Client: My target is a bacterial protein containing a fibronectin type III-like domain, and my binder is a nanobody.

Target sequence, possibly one domain of the protein: MSVSVKVKNIGEISGDEVVQLYISDKYSSITRPVKELKAYQRVSLKPGESKEILFELNKSAFAYYDSEMNYIVEAGDFDILVGNSSRDEDLKNTNFNVEKTFYITD

Starting nanobody: QVQLQESGGGLVQPGGSLRLSCAASGSTSGIDGMGWYRQVPGKERELVATITTGGVKAFADSARGRFTISRGNAKNTVYLQMNNLKPEDTAVYYCWSGSLRNLGDETWGQGTQVTVSS

Backbone model:
């Protein structure tokens, strides 16, 4: 699964942005964090500069350990949130659905 | 302290392939991601590709479709397979490691030269 994001410096000063990718389980399990940081990278941008970043996620990105210590992906909707902070207003949202609960046995 | 040991750089013709390797040692329990940045003299260091321990990969637009990144048998080793190389890929390639728990906790390798020239 792939998610692309374009990052643009709309300011007047060159700077680094720390682009962060979070995953959130929309069906809200009380046994797992509301959103989890899964990746980041540092991007340098001059004023007006844009860079596009491709994130590739495998099945483990959505997994957690259940009460029996199985490493599973639960069926349901997930949000993929990308931005430069953990604040919801700084994150762009992409939805992803898992049709069936499955085990990760790698 | 984390130490990064790079290998695999060199001279290659346009259209060729090259594989970079990086191994981390030292206090590696804090490493959550590894990957590669590159730098052309006079320009800023730029992302090439990264991979996390959870298998999330990130690529700059210039690398997508041509480069792949993978982890070795030991989780503290990362490989960059570069295919269909072009002269604009000429740069010093730096191995990078980072922490998801502390985003300021980054380590850089010494760099390995990749030159794409006929």
């Amino acid at each position: 699964m792939s998610v692309s994001v374009k990052v643009k410096n709309i300011g007047e000063i060159s700077g680094d942005e720390v682009v962060q990718l979070y995953i959130s389980d929309k069906y809200s399990s009380i046994t797992r964090p509301v959103k989890e940081l899964k990746a980041y990278q540092r991007v340098s941008l001059k004023p007006g500069e844009s860079k596009e970043i491709l994130f590739e996620l495998n099945k483990s990105a959505f997994a957690y350990y259940d009460s029996e210590m199985n490493y599973i992906v639960e069926a349901g909707d997930f949000d993929i949130l990308v931005g430069n902070s953990s604040r919801d207003e700084d994150l762009k949202n992409t939805n992803f659905n898992v049709e069936k609960t499955f085990y990760i046995t790698d | 302290q984390v130490q990064l040991q790079e290998s695999g750089g060199g001279l290659v013709q346009p259209g060729g392939s090259l594989r970079l390797s990086c191994a981390a040692s030292g206090s590696t329990s804090g490493i959550d991601g590894m990957g590669w940045y590159r730098q052309v003299p006079g320009k800023e260091r730029e992302l090439v590709a990264t991979i996390t321990t959870g298998g999330v990969k990130a690529f700059a637009d210039s690398a997508r479709g041509r480069f792949t990144i993978s982890r070795g048998n030991a989780k503290n080793t990362v490989y960059l397979q570069m295919n269909n190389l072009k002269p604009e890929d000429t740069a010093v390639y730096y191995c990078w490691s980072g922490s998801l728990r502390n985003l300021g906790d980054e380590t850089w390798g010494q760099g390995t030269q990749v030159t794409v020239s006929s």

Where does the nanobody sit?

Consultant: Mainly against the target's strands at Leu37 to Ser44 and Glu52 to Leu57. The binder's CDR2 loop pairs backbone to backbone with the second stretch, while CDR3 gathers around target Tyr40. Numbering runs sequentially along each chain, without an antibody scheme. All structures and outcomes here are computed predictions, untested by experiment. Each variant is compared with the parent sequence, meaning the best design so far.

Client: Is the Thr52→Val/Leu100→Ile variant worth synthesizing if my goal is tighter binding?

Consultant: No, it is predicted to bind worse. Binder Leu100 lies along target Leu37, Lys38, Ala39 and Tyr40, whereas isoleucine keeps only Tyr40. Binder Val52 also gives up threonine's contact with target Ala39. Both replacements are similar in size to the originals, yet both lose packing, so either could be responsible.

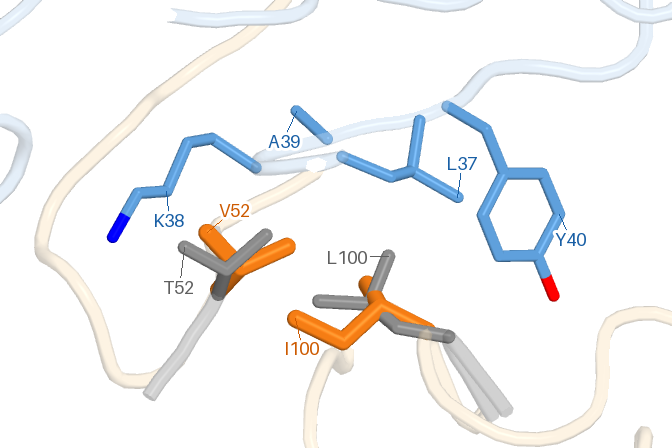
Thr52→Val/Leu100→Ile beside target Leu37 to Tyr40, with old side chains gray, new ones orange and target residues blue. Here and below, any dashes link polar atoms that lie close in one sampled model; the discussion ignores those that don't recur across predictions.

Client: What does Thr52→Gly/Ser99→Lys do to affinity for the target?

Consultant: It leaves predicted affinity about where it is. The nanobody adopts a different pose, however. Its residue 52 trades target Ala39 for a backbone hydrogen bond to target Thr94, and its residue 99 grazes target Lys26 instead of Tyr40. That says little about the original site, and the parent sequence stays.

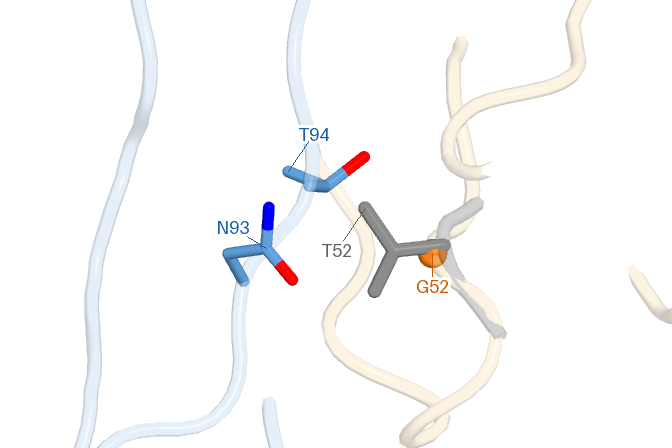
Thr52→Gly near target Asn93 and Thr94, with the old binder laid onto the new pose.

Client: Say whether Gly54→Tyr/Lys57→Gly raises binding.

Consultant: It doesn't; modelled binding is flat. Binder Gly54 only skims the target, while tyrosine rests against target Lys38 and bonds backbone to backbone with Ala61. Binder residue 57 keeps its backbone bond to target Glu56, which needs no side chain. The contacts don't explain why the additions bring no gain.

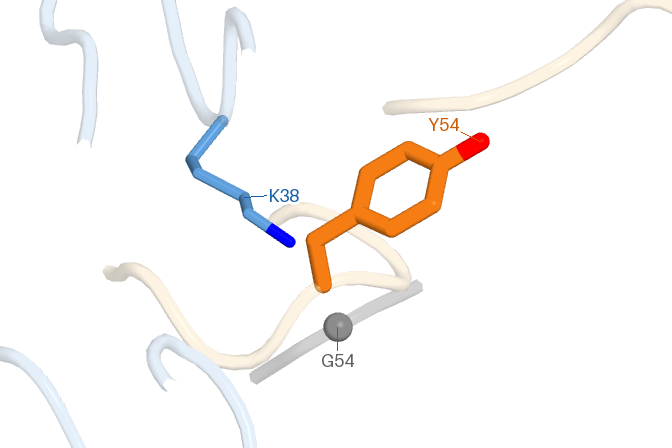
Gly54→Tyr beside target Lys38.

Client: With Ser99→Asn/Leu103→Ile in the binder, what outcome would you anticipate?

Consultant: An improvement in predicted binding, so this becomes the parent sequence. Binder Ile103 retains leucine's packing against target Gln20 and Tyr40 and adds Leu37, though a backbone hydrogen bond to Tyr40 goes. Binder residue 99 only brushes that tyrosine either way, and binder Thr52 gains a hydrogen bond to the target's Lys38 backbone. The added hydrophobic contact is a plausible cause, but the mutations arrive together.

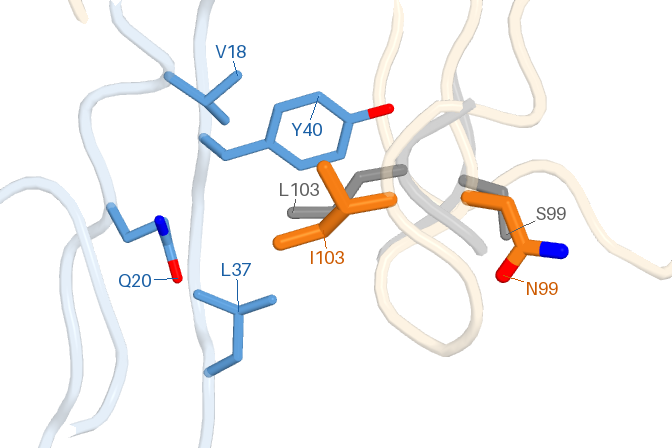
Ser99→Asn/Leu103→Ile with target Val18, Gln20, Leu37 and Tyr40.

Client: Is Asn99→Ser/Gly104→Asp worth making for tighter binding?

Consultant: No, it is expected to bind worse. Binder Asp104 forms a salt bridge with target Arg42, which glycine hardly reaches, and residue 99 stays peripheral. But binder Glu106 loses its hydrogen bond and packing with target Tyr40. Perhaps the two nearby carboxylates compete around one arginine, so the new bridge costs more than it brings.

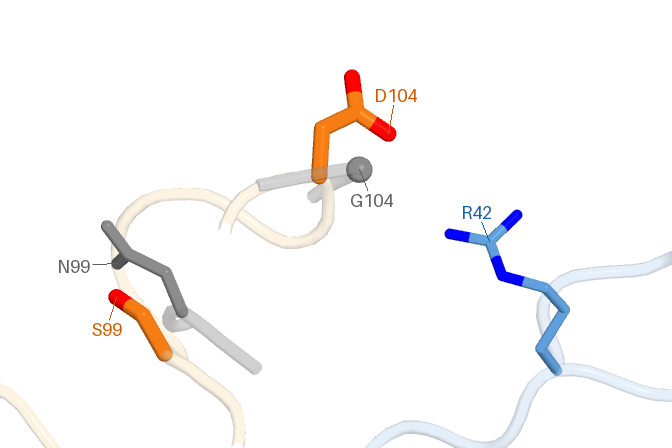
Asn99→Ser/Gly104→Asp with target Arg42.

Client: How does Thr53→Ile/Asn99→Ser affect affinity?

Consultant: Computed affinity stays about the same. Binder residue 53 has no consistent target contact as threonine or isoleucine, and serine at 99 grazes target Tyr40 just as asparagine does. This hints that Asn99 contributes little to the earlier gain, although neither mutation is examined alone.

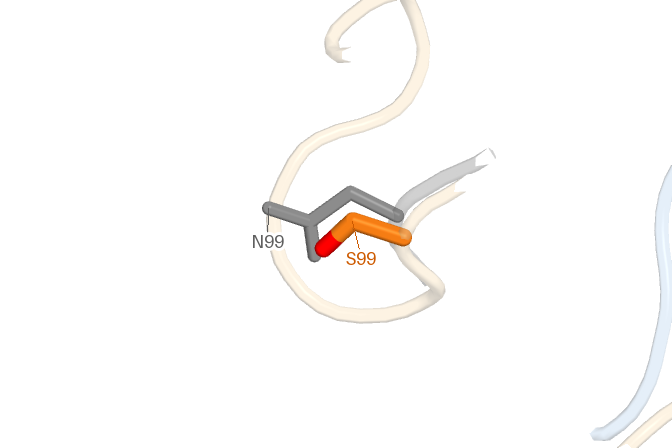
Asn99→Ser, with no target residue near enough to draw.

Client: Does Ala58→Gln/Ile103→Asn raise binding?

Consultant: It doesn't; it lowers predicted binding sharply. In the parent sequence, Ala58 sits against target Phe55, and Ile103 against target Gln20, Leu37 and Tyr40. The variant cannot be placed reliably, so its contacts are unknown. Polar amides probably suit these largely nonpolar contacts poorly, since burying an amide strips away its water.

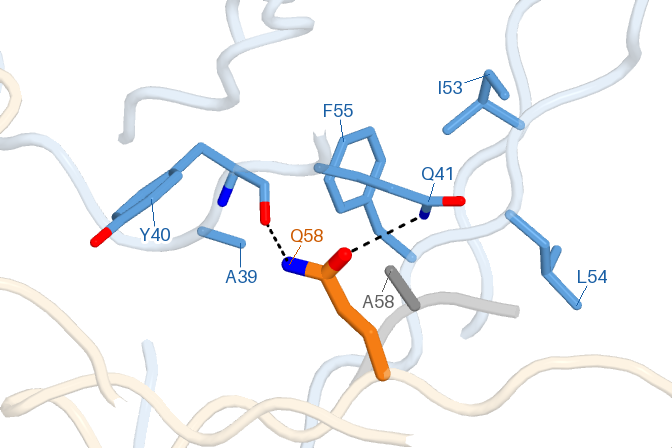
Ala58→Gln with target Ala39 to Gln41 and Ile53 to Phe55.

Client: What would you anticipate from Ala58→Gly/Asn99→Ser?

Consultant: Essentially no change in modelled binding. Without its methyl group, binder residue 58 only skims target Gln41, Leu54 and Phe55, while residue 99 remains marginal. Binder Phe59 gains contact with target Leu54, and binder Arg64 loses its salt bridge to target Glu52. These shifts may offset each other, and a smaller residue at 58 seems tolerated.

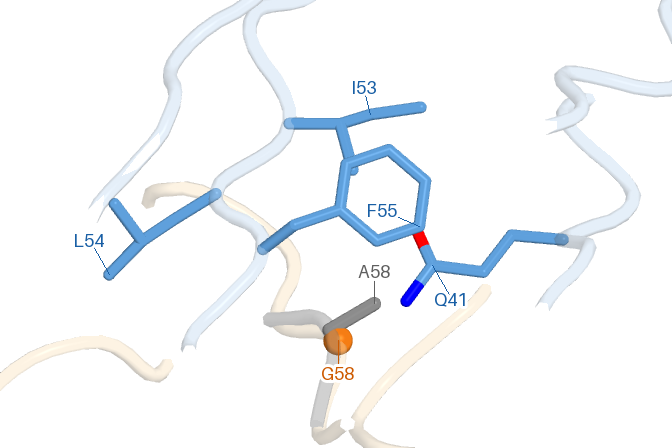
Ala58→Gly with target Gln41, Ile53, Leu54 and Phe55.

Client: Would Leu100→Ile/Gly104→Ser be worth synthesizing?

Consultant: No, it is predicted to bind far worse. Binder Ile100 keeps target Leu37, Lys38 and Tyr40 but misses Ala39. Binder Ser104 lacks even glycine's faint contacts, and binder Glu106 lets go of target Tyr40. Isoleucine branches nearer the backbone than leucine and may fit less well. Replacing Gly104 may also distort the loop, since Glu106 suffers the same loss with aspartate there.

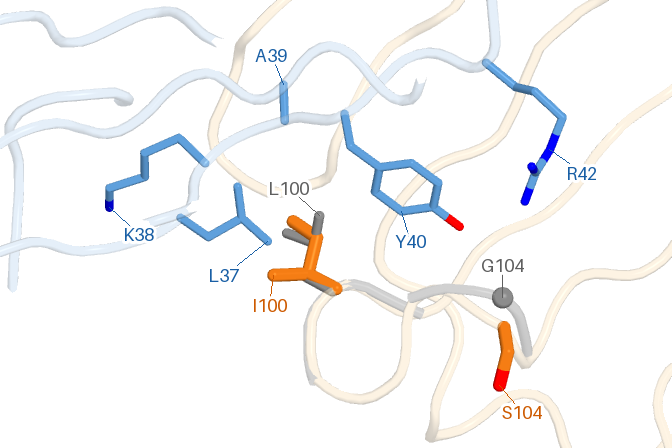
Leu100→Ile/Gly104→Ser with target Leu37 to Tyr40 and Arg42.

Client: What does Phe59→Val/Glu106→Pro do to affinity?

Consultant: It greatly reduces predicted affinity, and no trustworthy pose emerges. In the parent sequence, Phe59 pairs with the target's Leu54 backbone and leans on its Glu56, while Glu106 hydrogen-bonds to target Tyr40 and forms a salt bridge with its Arg42. Proline removes that charge and constrains the backbone, and valine removes an aromatic ring. Either could be costly.

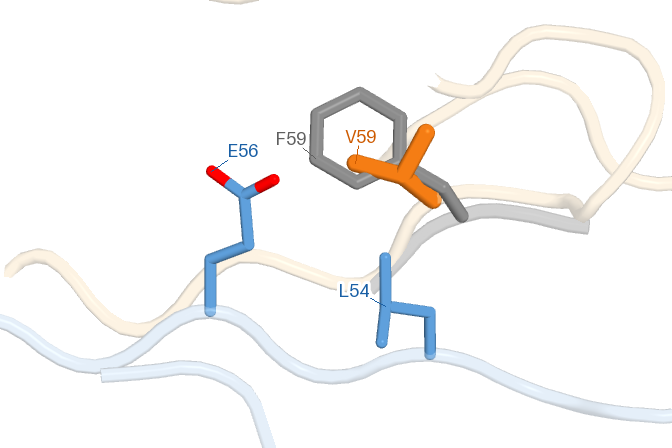
Phe59→Val beside target Leu54 and Glu56.

Client: Tell me whether Ala58→Met/Asn99→Val raises binding.

Consultant: It doesn't; computed binding falls steeply. Binder Met58 reaches target Ala39 and Gln41 as well as Phe55, and Val99 still barely meets target Tyr40. However, binder Thr52 loses its bond to the target's Lys38 backbone, binder Glu106 stops packing against Tyr40, and binder Glu44 comes near the like-charged target Asp16. Methionine may be wedging the surfaces out of alignment.

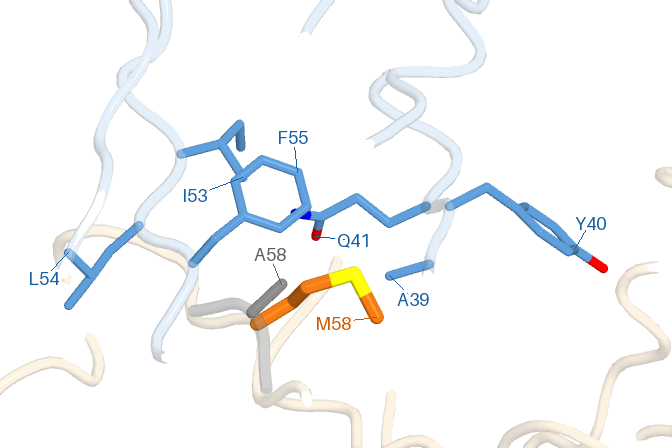
Ala58→Met with target Ala39 to Gln41 and Ile53 to Phe55.

Client: What outcome do you expect for Gly54→Ser/Gly55→Ser?

Consultant: Essentially unchanged binding is predicted. Binder residue 54 keeps its backbone hydrogen bond with target Ala61. Binder residue 55 loses its own with target Asn58, retaining only glancing contacts. This part of the loop apparently accepts small polar side chains without profiting from them.

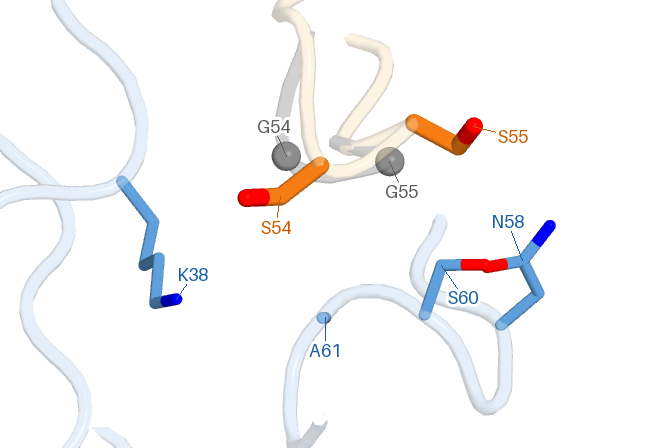
Gly54→Ser/Gly55→Ser with target Lys38, Asn58, Ser60 and Ala61.

Client: If I want tighter binding, should I make Thr50→Trp/Lys57→Tyr?

Consultant: No, it is expected to bind much worse. The parent sequence has Thr50 hydrogen-bonded to target Gln41 and Lys57 paired with the target's Glu56 backbone. The variant has no dependable placement. Tryptophan removes the hydroxyl and may be too bulky for threonine's space, but the tyrosine could share the blame.

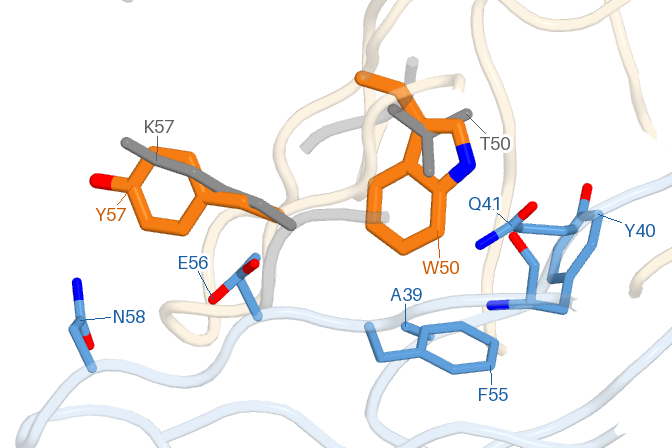
Thr50→Trp/Lys57→Tyr with target Ala39 to Gln41, Phe55, Glu56 and Asn58.

Client: What happens to affinity with Ala58→Leu/Leu100→Trp?

Consultant: It is predicted to drop a long way, and the binding geometry becomes uncertain. Binder Ala58 already meets target Phe55, and binder Leu100 already spans target Leu37 to Tyr40, so enlarging both probably overfills the interface. Glutamine, methionine and leucine at 58 all accompany large losses, though always alongside another mutation.

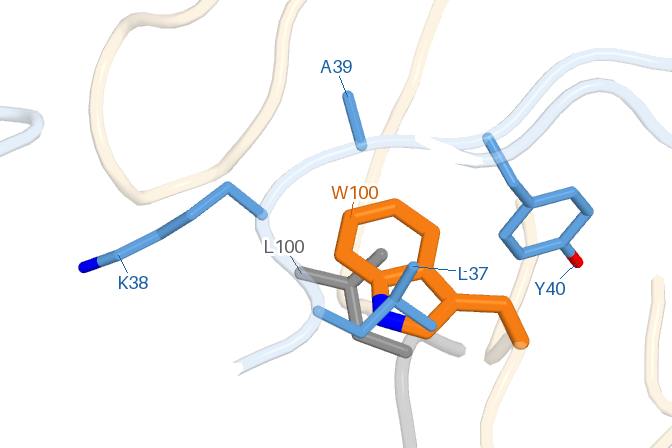
Leu100→Trp near target Leu37 to Tyr40, with the variant laid onto the earlier design's pose.

Client: Say whether Thr52→Gln/Val56→Ile raises binding.

Consultant: It does in the prediction, and both mutations join the parent sequence. Binder Val56 touches target Lys38 and Ala39; isoleucine, one carbon larger, touches Leu21, Lys38, Leu57 and Ala61. Binder Gln52 stays against target Ala39 and hydrogen-bonds to the backbone of Tyr40 instead of Lys38. Binder Ile103 also gains target Val18. Better filling of a hydrophobic patch and glutamine's longer reach may both help, but their shares cannot be separated.

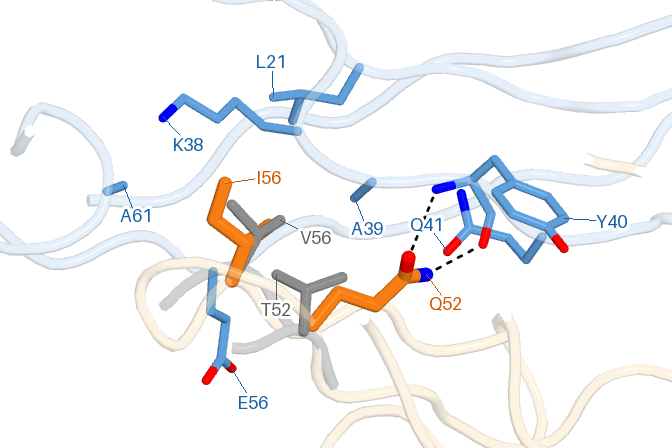
Thr52→Gln/Val56→Ile with target Leu21, Lys38 to Gln41, Glu56 and Ala61.

Client: What would you anticipate for Ile56→Lys/Glu106→Asp?

Consultant: A large decline in modelled binding, with no credible pose to inspect. Lysine would bring a charge to where binder Ile56 meets target Leu21 and Leu57, beside the target's positive Lys38. Aspartate keeps the charge of binder Glu106 but may be too short to engage both target Tyr40 and Arg42. Both explanations are inferred from the parent sequence's contacts.

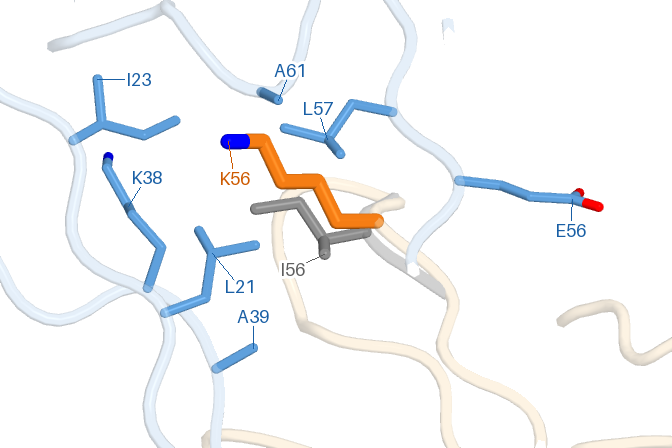
Ile56→Lys near target Leu21, Ile23, Lys38 and Leu57, with the variant laid onto the earlier design's pose.

Client: Is Gln52→Arg/Lys57→Met worth synthesizing for tighter binding?

Consultant: No, its predicted binding is far worse. Both binder residues keep their hydrogen bonds, and they add packing, Arg52 against target Tyr40 and Met57 against target Glu56. But the pose shifts. Binder Gly54 loses its bond to target Ala61, binder Ile56 leaves target Leu21, and binder Glu106 loses its bond to target Tyr40. Accommodating the new side chains seems to cost contacts across the interface.

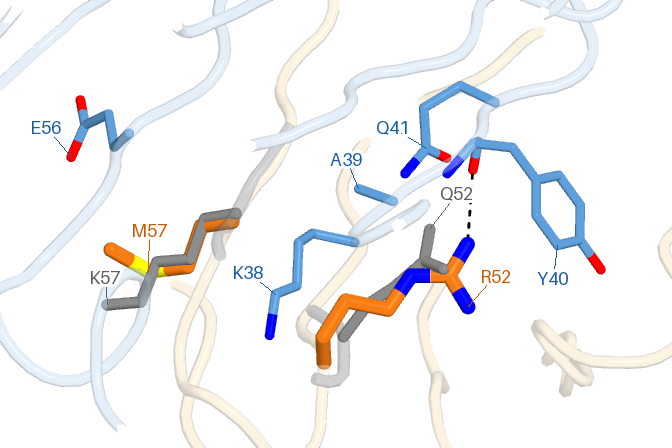
Gln52→Arg/Lys57→Met with target Lys38 to Gln41 and Glu56.

Client: Which design comes out best overall?

Consultant: The one carrying Thr52→Gln/Val56→Ile/Ser99→Asn/Leu103→Ile. It is predicted to bind far better than the starting nanobody, with a confidently modelled interface.

Its sequence: QVQLQESGGGLVQPGGSLRLSCAASGSTSGIDGMGWYRQVPGKERELVATIQTGGIKAFADSARGRFTISRGNAKNTVYLQMNNLKPEDTAVYYCWSGNLRNIGDETWGQGTQVTVSS

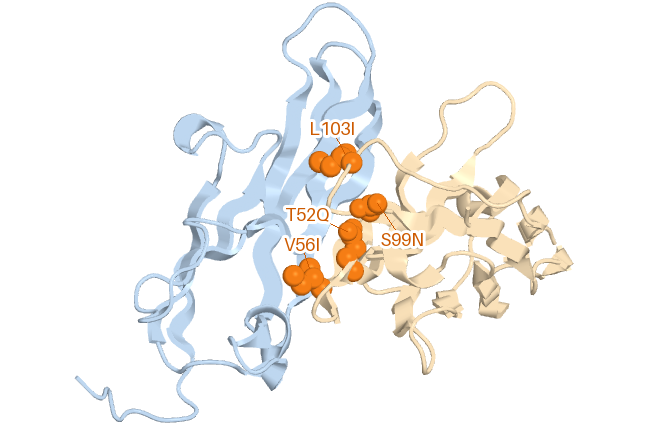
The whole final complex, with the target pale blue, the binder pale orange and side chains that differ from the start as orange spheres.

Client: So what does this target want from a binder?

Consultant: The predictions favor closely fitted aliphatic side chains at three binder positions. Ile56 sits among target Leu21, Lys38, Leu57 and Ala61. Leu100 runs along target Leu37 to Tyr40, and Ile103 covers target Val18, Gln20, Leu37 and Tyr40.

Around these, they favor polar groups with suitable reach: binder Gln52 to the target's Tyr40 backbone, Thr50 to its Gln41, and Glu106 to its Tyr40 and Arg42. The backbones of binder residues 57 and 59 pair with target Glu56 and Leu54. Between them, position 58 appears to need alanine or glycine, and position 104 seems best left as glycine. Binder positions 53 to 55 look more forgiving, and 99 takes serine or asparagine.

Since the mutations come in pairs, what to avoid is less certain. The predictions lean against bulk at binder positions 50 and 58, positive charge at 52 or 56, isoleucine or tryptophan at 100, a polar residue at 103, and replacing Glu106. They also disfavor several variants that gain a local contact while loosening Glu106's hold on target Tyr40, so judge each mutation by what happens across the whole interface.